# Redesigning a nanobody against a Myxococcota monooxygenase

The target is an antibiotic biosynthesis monooxygenase from Myxococcota.

Target sequence: MNEEIVWTLDGDIREGKQDELRALLSRASESVESEEAGTLGWEMFLSEDGTKLHALERYADSKAALAHLGGFAKIAKDFMAMVEVTGFAVYGAASEELRAAIADWQPRYHAPFGGFRR

Starting nanobody, numbered sequentially along the chain: QVQLVESGGGLVQAGDSLRLSCAASGRFSIRVTMGWFRQAPGKERERVASINYLAVTIDYADSVKGRFTISRDNAKRTLYLQMNTLKPEDTAVYYCAALDLVGDEYWGQGTQVTVSS

Backbone model:
Amino acid sequence: MNEEIVWTLDGDIREGKQDELRALLSRASESVESEEAGTLGWEMFLSEDGTKLHALERYADSKAALAHLGGFAKIAKDFMAMVEVTGFAVYGAASEELRAAIADWQPRYHAPFGGFRR
Amino acid sequence: QVQLVESGGGLVQAGDSLRLSCAASGRFSIRVTMGWFRQAPGKERERVASINYLAVTIDYADSVKGRFTISRDNAKRTLYLQMNTLKPEDTAVYYCAALDLVGDEYWGQGTQVTVSS
């Protein structure tokens, strides 16, 4: 039974903030990897012109995703100062609790429909 | 510019029920905690009930346990407080409050609840 939650976040990197954002995300990646066993993947991608961030994040279940949001609070102010979030998509059967927690980001939800992941 | 607007207060008799609503508008980062606070004349503001969305917990003040219920409607972006078996001691201005992921606090202007004997 697949309880995993995947989400993607799109954001515009504010002018002049790419290098600072890279440094923030590097430190955050180390913290997430060491502290969050339930965060199975946390990958940040840059558009070809360097102006947009696309995050791809995978969580063992809804509780793991909630725990990640608690940890993200430590850097959220700095992150939001560098990135304007423009999109947020969620894949999987998110729990009612997770849906409530992320509602303010107006996620586009996608239920499982077919396919597999190794 | 997050705004919180309370409604549903009023004058009622002891034993009556009231339901308070708190409508949220504007763009938040993630809201971590929402709750109801109250302040009676000559007293400090006290927490009545709160929801932590990340820990998935609800807390009530001892004085209201079993009588008050906090709830939410995410589609309407609204927080509720159902107040049953009201007592004169519940008379206060009731405030809706939120704490977001970046640490900012937001407060409504308050709604008066008056419970007569």

The structures here are computed, and every effect on binding is a prediction from how a modelled interface scores, not a measurement.

## Round 1: Arg31Leu

What happens when leucine replaces Arg31 in the nanobody's CDR1 loop? The variant scores far below the starting design. Arg31 lies against the target's Asp104, forming a salt bridge and a backbone hydrogen bond with it. Leucine cannot pair with that charge, which may matter in this version of the loop, but the variant cannot be placed reliably enough to tell.

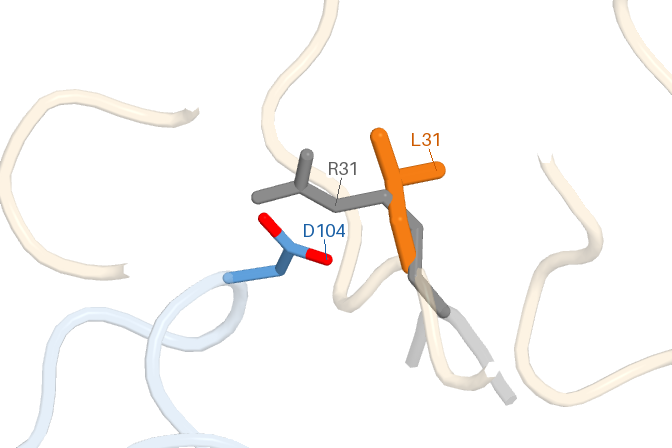
Arg31Leu is overlaid on the earlier pose beside target Asp104, with the old side chain in gray, the new one in orange and target residues in blue. The close-ups each come from a single predicted structure, whose polar contacts are dashed; the text follows the consensus of the predictions, so the two can differ.

## Round 2: Ile30Pro

How does proline do at the neighboring position? Ile30Pro is expected to be a weaker binder than the start, which remains the best design so far. Ile30 makes hydrophobic contact with the target's Ile102 and Trp105. Proline is shorter and restricts the backbone, so it may fit this loop poorly, though the modelled complex is too uncertain to confirm that.

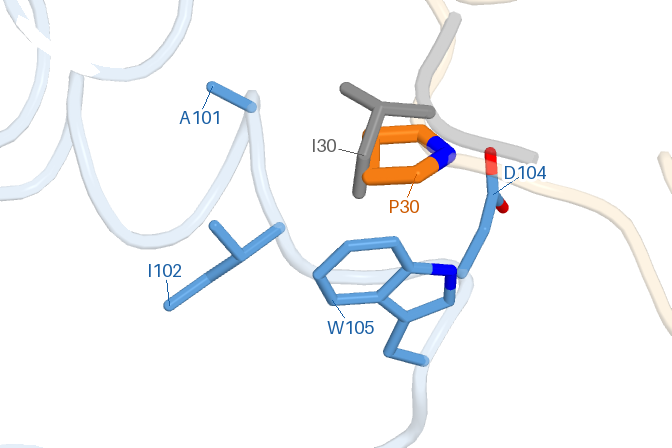
Ile30Pro is shown with target Ala101, Ile102, Asp104 and Trp105.

## Round 3: Val56Pro

And proline in CDR2, in place of Val56? This scores below the starting design and is set aside. Both side chains rest against the target's Glu97, and the nanobody's Val102 even gains a contact with target Met80. The contacts do not explain the drop.

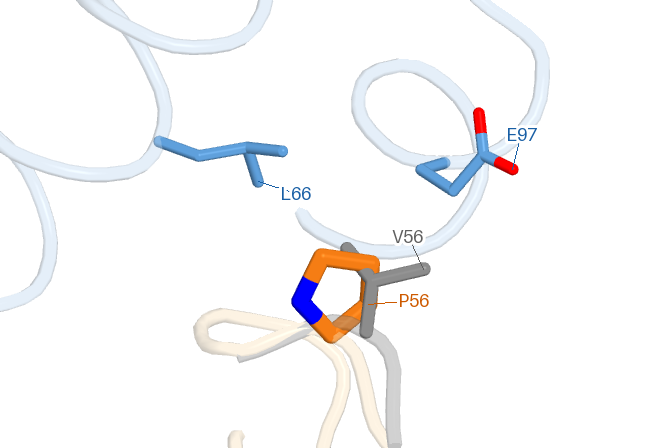
Val56Pro is shown with target Leu66 and Glu97.

## Round 4: Phe28Arg, Ile30Pro and Arg31Met

What if these CDR1 positions change together? The combination scores above the start and becomes the best design so far. Arg28 keeps the contact that phenylalanine had with target Asp104, and also reaches Gln106 with a hydrogen bond. Pro30 holds on to target Trp105 but gives up Ile102. Met31 only grazes target Ala101 and Asp104, so the old bonds from position 31 are gone.

Elsewhere, framework Arg72 trades its contact with target Ala100 for a salt bridge to Asp104. The nanobody's Tyr53 now meets Ala100, and its Asn74 meets Ala103. No single substitution can take the credit, but a proline that hurt on its own is evidently acceptable in this company.

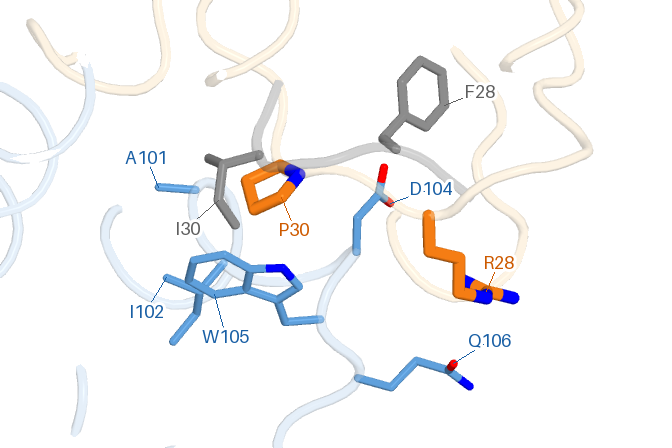
Ile30Pro and Phe28Arg are shown with target Ala101, Ile102, Asp104, Trp105 and Gln106.

## Round 5: Arg28Leu

How does leucine compare with the new Arg28? It is expected to make a much weaker binder, so arginine stays. Leucine has neither the reach nor the polar tip that lets arginine hydrogen-bond to target Gln106 while lying against Asp104. That is a plausible cause, although the prediction settles on no dependable arrangement.

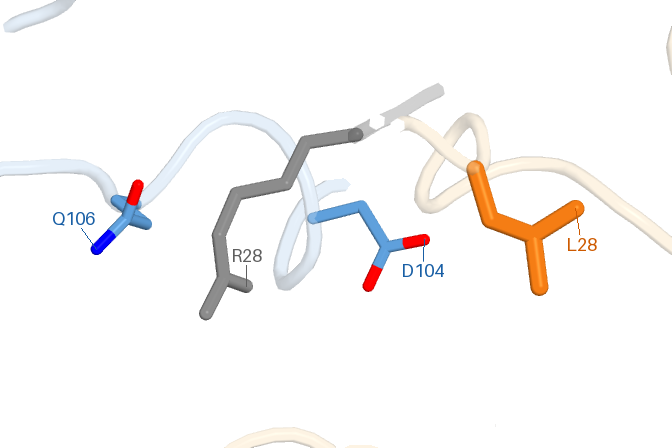
Arg28Leu is overlaid on the earlier pose beside target Asp104 and Gln106.

## Round 6: Val56Pro

What does Val56Pro do alongside the altered CDR1? Here it scores above the best design so far and is carried forward. As with valine, its contact is with target Glu97, and nothing changes elsewhere to account for the gain. Proline may stiffen CDR2 in a shape that suits the present binding geometry. The same substitution can thus give opposite results in different backgrounds.

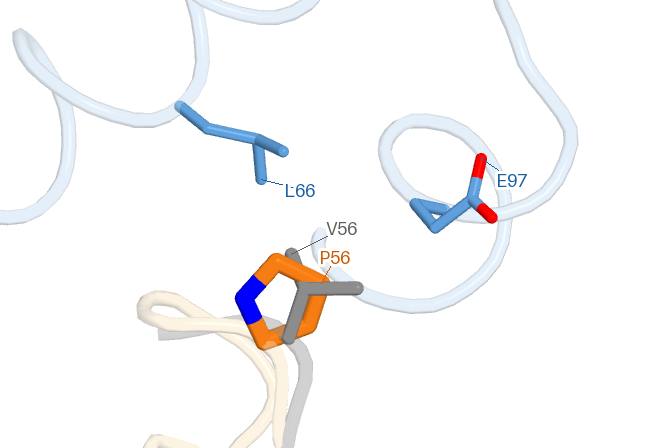
Val56Pro is shown in the round 4 background with target Leu66 and Glu97.

## Round 7: Leu54Gln

What comes of putting glutamine at CDR2 position 54? The design falls far below the best so far, and Leu54 is retained. Leucine sits against Leu69 on a target helix, whereas glutamine merely brushes Leu66, Leu69 and Gly70. A polar amide probably gains little on this nonpolar patch and gives up a good hydrophobic contact.

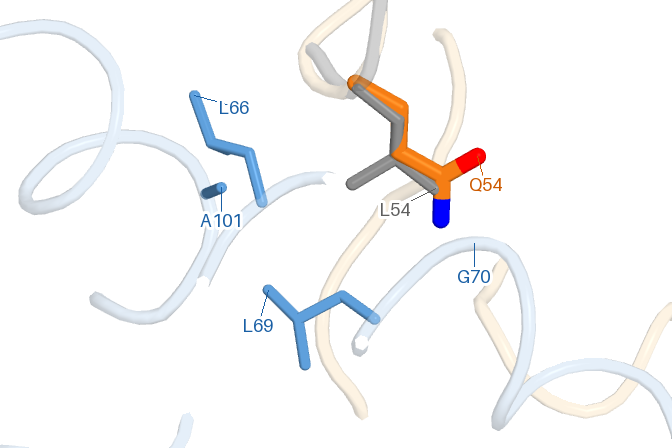
Leu54Gln is shown with target Leu66, Leu69, Gly70 and Ala101.

## Round 8: Leu101Lys

How does lysine fare in place of Leu101 in CDR3? A much weaker binder is expected, and the substitution is dropped. By this stage Leu101 nestles among the target's Phe72, Ala73 and Trp105. None of these can offset a positive charge, so lysine would likely be costly to bury. Where the variant would sit remains uncertain.

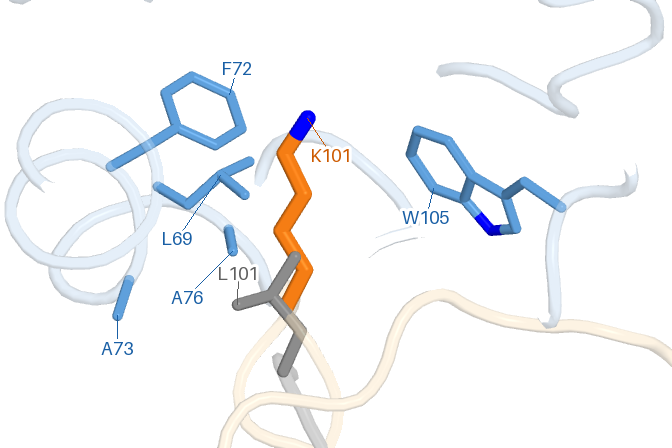
Leu101Lys is shown with target Leu69, Phe72, Ala73, Ala76 and Trp105.

## Round 9: Ser29Thr

What does an extra methyl group do at CDR1 position 29? Ser29Thr scores above the best design so far and takes its place. Serine only skims target Asp104, while threonine makes contact with Met80. Framework Arg72 also gains a hydrogen bond to the backbone of target Ala100. The branched side chain probably gives methionine more nonpolar surface to lean on.

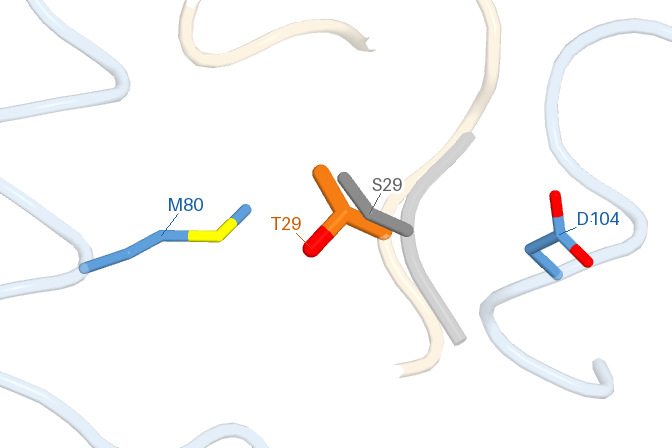
Ser29Thr is shown with target Met80 and Asp104.

## Round 10: Arg28Pro

What is the effect of proline at nanobody position 28? The variant is expected to be a weaker binder and is not kept. Arginine's hydrogen bond to target Gln106 disappears, leaving only faint contact with Asp104 and Trp105. The nanobody's Arg72 also loses its bond to the target's Ala100 backbone. As with leucine, the result suggests that a long, polar side chain is useful here.

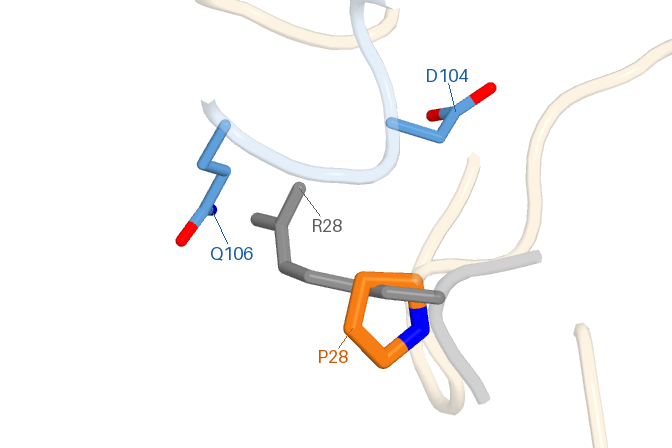
Arg28Pro is shown with target Asp104 and Gln106.

## Round 11: Glu105Asp

What follows from shortening the nanobody's Glu105 to aspartate? The design scores about level with the best so far, and glutamate stays. Neither residue makes lasting contact with the target from this CDR3 position, and the charge is preserved, so the interface has little reason to respond.

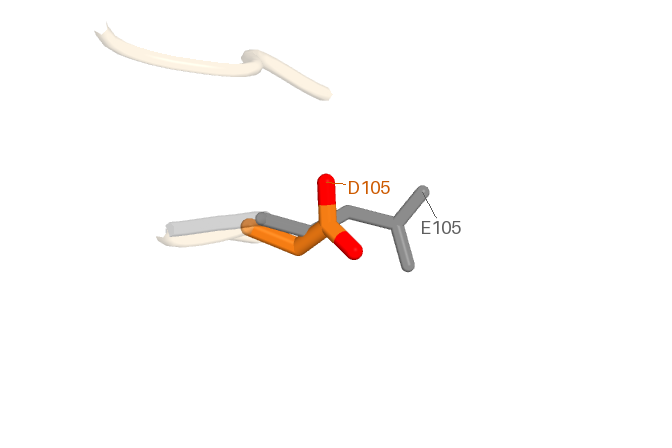
Glu105Asp is shown with no target residue near enough to draw.

## Round 12: Thr29Val

How does valine compare with threonine at nanobody position 29? Predicted binding is essentially unchanged, and Thr29 is kept. Both residues touch target Met80, and they have nearly the same shape, with a methyl in valine where threonine has a hydroxyl. The small branched shape therefore seems to matter more than the hydroxyl.

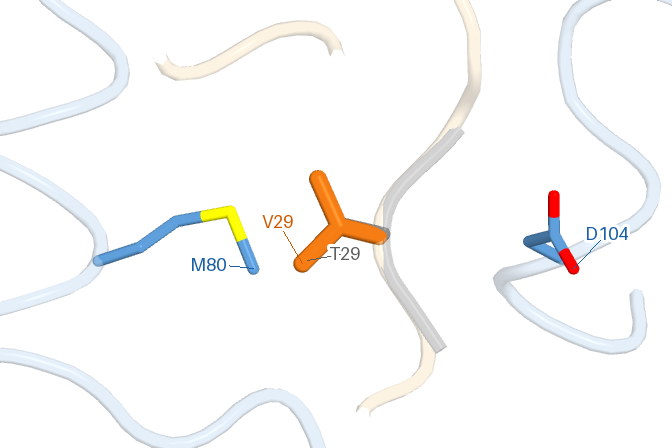
Thr29Val is shown with target Met80 and Asp104.

## Round 13: Met31Arg

What happens if nanobody position 31 returns to arginine? The result scores far below the best design so far, so Met31 remains. Methionine makes only glancing contact with target Ala101 and Asp104, while arginine restores the salt bridge and backbone hydrogen bond to Asp104. The nanobody's Leu101 gains target Leu69, but its Asn74 loses target Ala100.

These contacts do not readily explain so large a fall. One possibility is that the nanobody's Arg28, Arg72 and Arg77 already gather around Asp104, and another arginine crowds the site with positive charge.

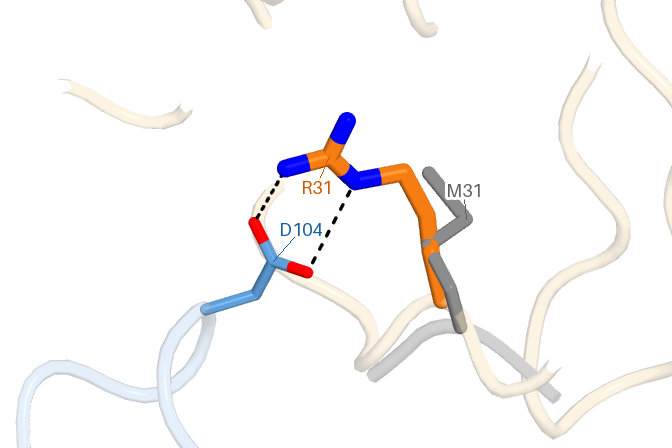
Met31Arg is shown with target Asp104.

## Round 14: Pro56Leu

How does the design respond to leucine at CDR2 position 56? It is expected to be a far weaker binder, and proline stays. Leucine keeps the contact with target Glu97 and adds Leu66, but framework Arg72 loses its hydrogen bond to the target's Ala100 backbone. The extra bulk, or the loss of proline's stiffness, may shift how the nanobody sits.

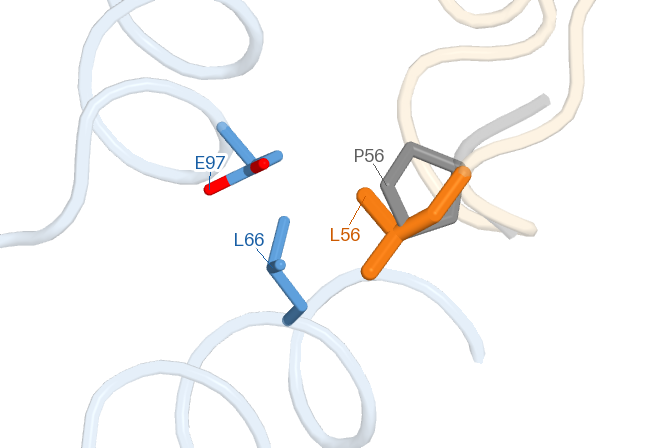
Pro56Leu is shown with target Leu66 and Glu97.

## Round 15: Arg28Ile, Thr29Phe and Pro30Ile

What does a run of large hydrophobic residues do in CDR1? This variant scores far below the best design so far, and none of its substitutions is kept. They replace the residues that meet target Asp104 and Gln106, Met80, and Trp105, respectively, and no trustworthy complex emerges. Losing Arg28 may contribute, as rounds 5 and 10 suggest, but the effects cannot be separated.

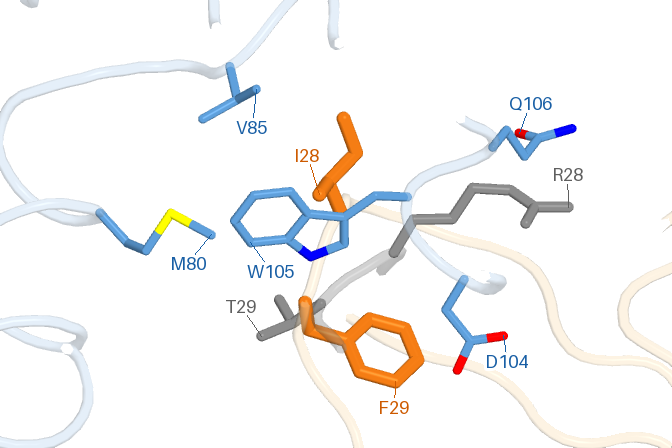
Thr29Phe and Arg28Ile are shown with target Met80, Val85, Asp104, Trp105 and Gln106.

## Round 16: Tyr53Ile

What if isoleucine stands in for Tyr53 in CDR2? The prediction is for a much weaker binder, so tyrosine is retained. Tyr53 spans the target's Ala100 and Ala101, whereas isoleucine reaches only Ala101. Alanines leave a helix surface fairly flat, and a broad aromatic ring probably covers it better than a compact, branched chain.

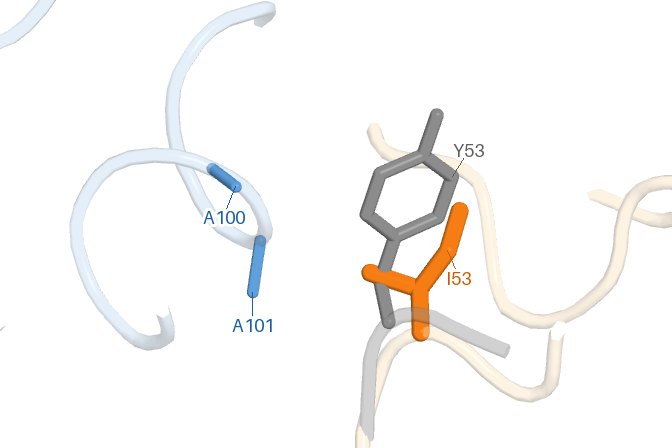
Tyr53Ile is shown with target Ala100 and Ala101.

## Round 17: Pro56Asp

How does aspartate behave at nanobody position 56? It scores far below the best design so far and is discarded. Pro56 rests against target Glu97, so aspartate would bring like charges together while also removing the backbone restraint. Either could contribute, but the variant's placement is too doubtful to say.

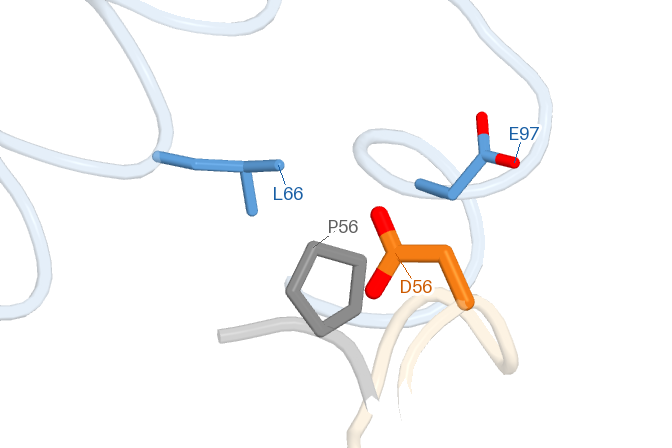
Pro56Asp is overlaid on the earlier pose beside target Leu66 and Glu97.

## The resulting design

The overall best is the round 9 design, carrying Phe28Arg, Ser29Thr, Ile30Pro, Arg31Met and Val56Pro. It scores far above the start, and its interface is predicted with confidence.

Final sequence: QVQLVESGGGLVQAGDSLRLSCAASGRRTPMVTMGWFRQAPGKERERVASINYLAPTIDYADSVKGRFTISRDNAKRTLYLQMNTLKPEDTAVYYCAALDLVGDEYWGQGTQVTVSS

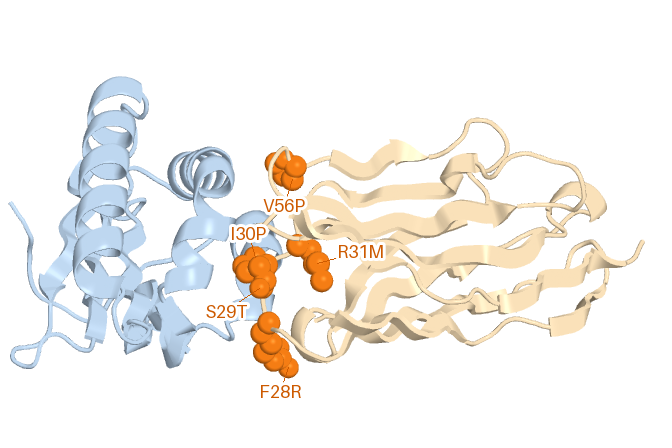
The final complex is shown with the target in pale blue, the nanobody in pale orange and the side chains that differ from the start as orange spheres.

## What this target wants from a binder

The predictions favor a binder that covers a largely helical, nonpolar surface and pairs with its polar residues. In CDR3, Leu101 meets target Phe72, Ala73 and Trp105, while Val102, which was never varied, meets Ala76, Lys77 and Met80. CDR2 does best with hydrophobic Leu54 against target Leu69, aromatic Tyr53 across Ala100 and Ala101, and, once CDR1 is remodelled, Pro56 beside Glu97.

In CDR1, the favored arrangement has long, polar Arg28 reaching target Gln106, a small branched residue at 29 against Met80, Pro30 against Trp105, and methionine at 31. The framework also takes part in the modelled interface: Arg72 and Arg77 form salt bridges with target Asp104, and Asn74 lies against Ala100 and Ala103.

The predictions disfavor lysine at nanobody position 101, glutamine at 54, isoleucine at 53, leucine or proline at 28, and leucine or aspartate at 56. They also disfavor restoring Arg31 to the remodelled loop, despite its salt bridge. Both prolines score poorly when added alone to the starting design, so each substitution is best judged in the background where it will be used.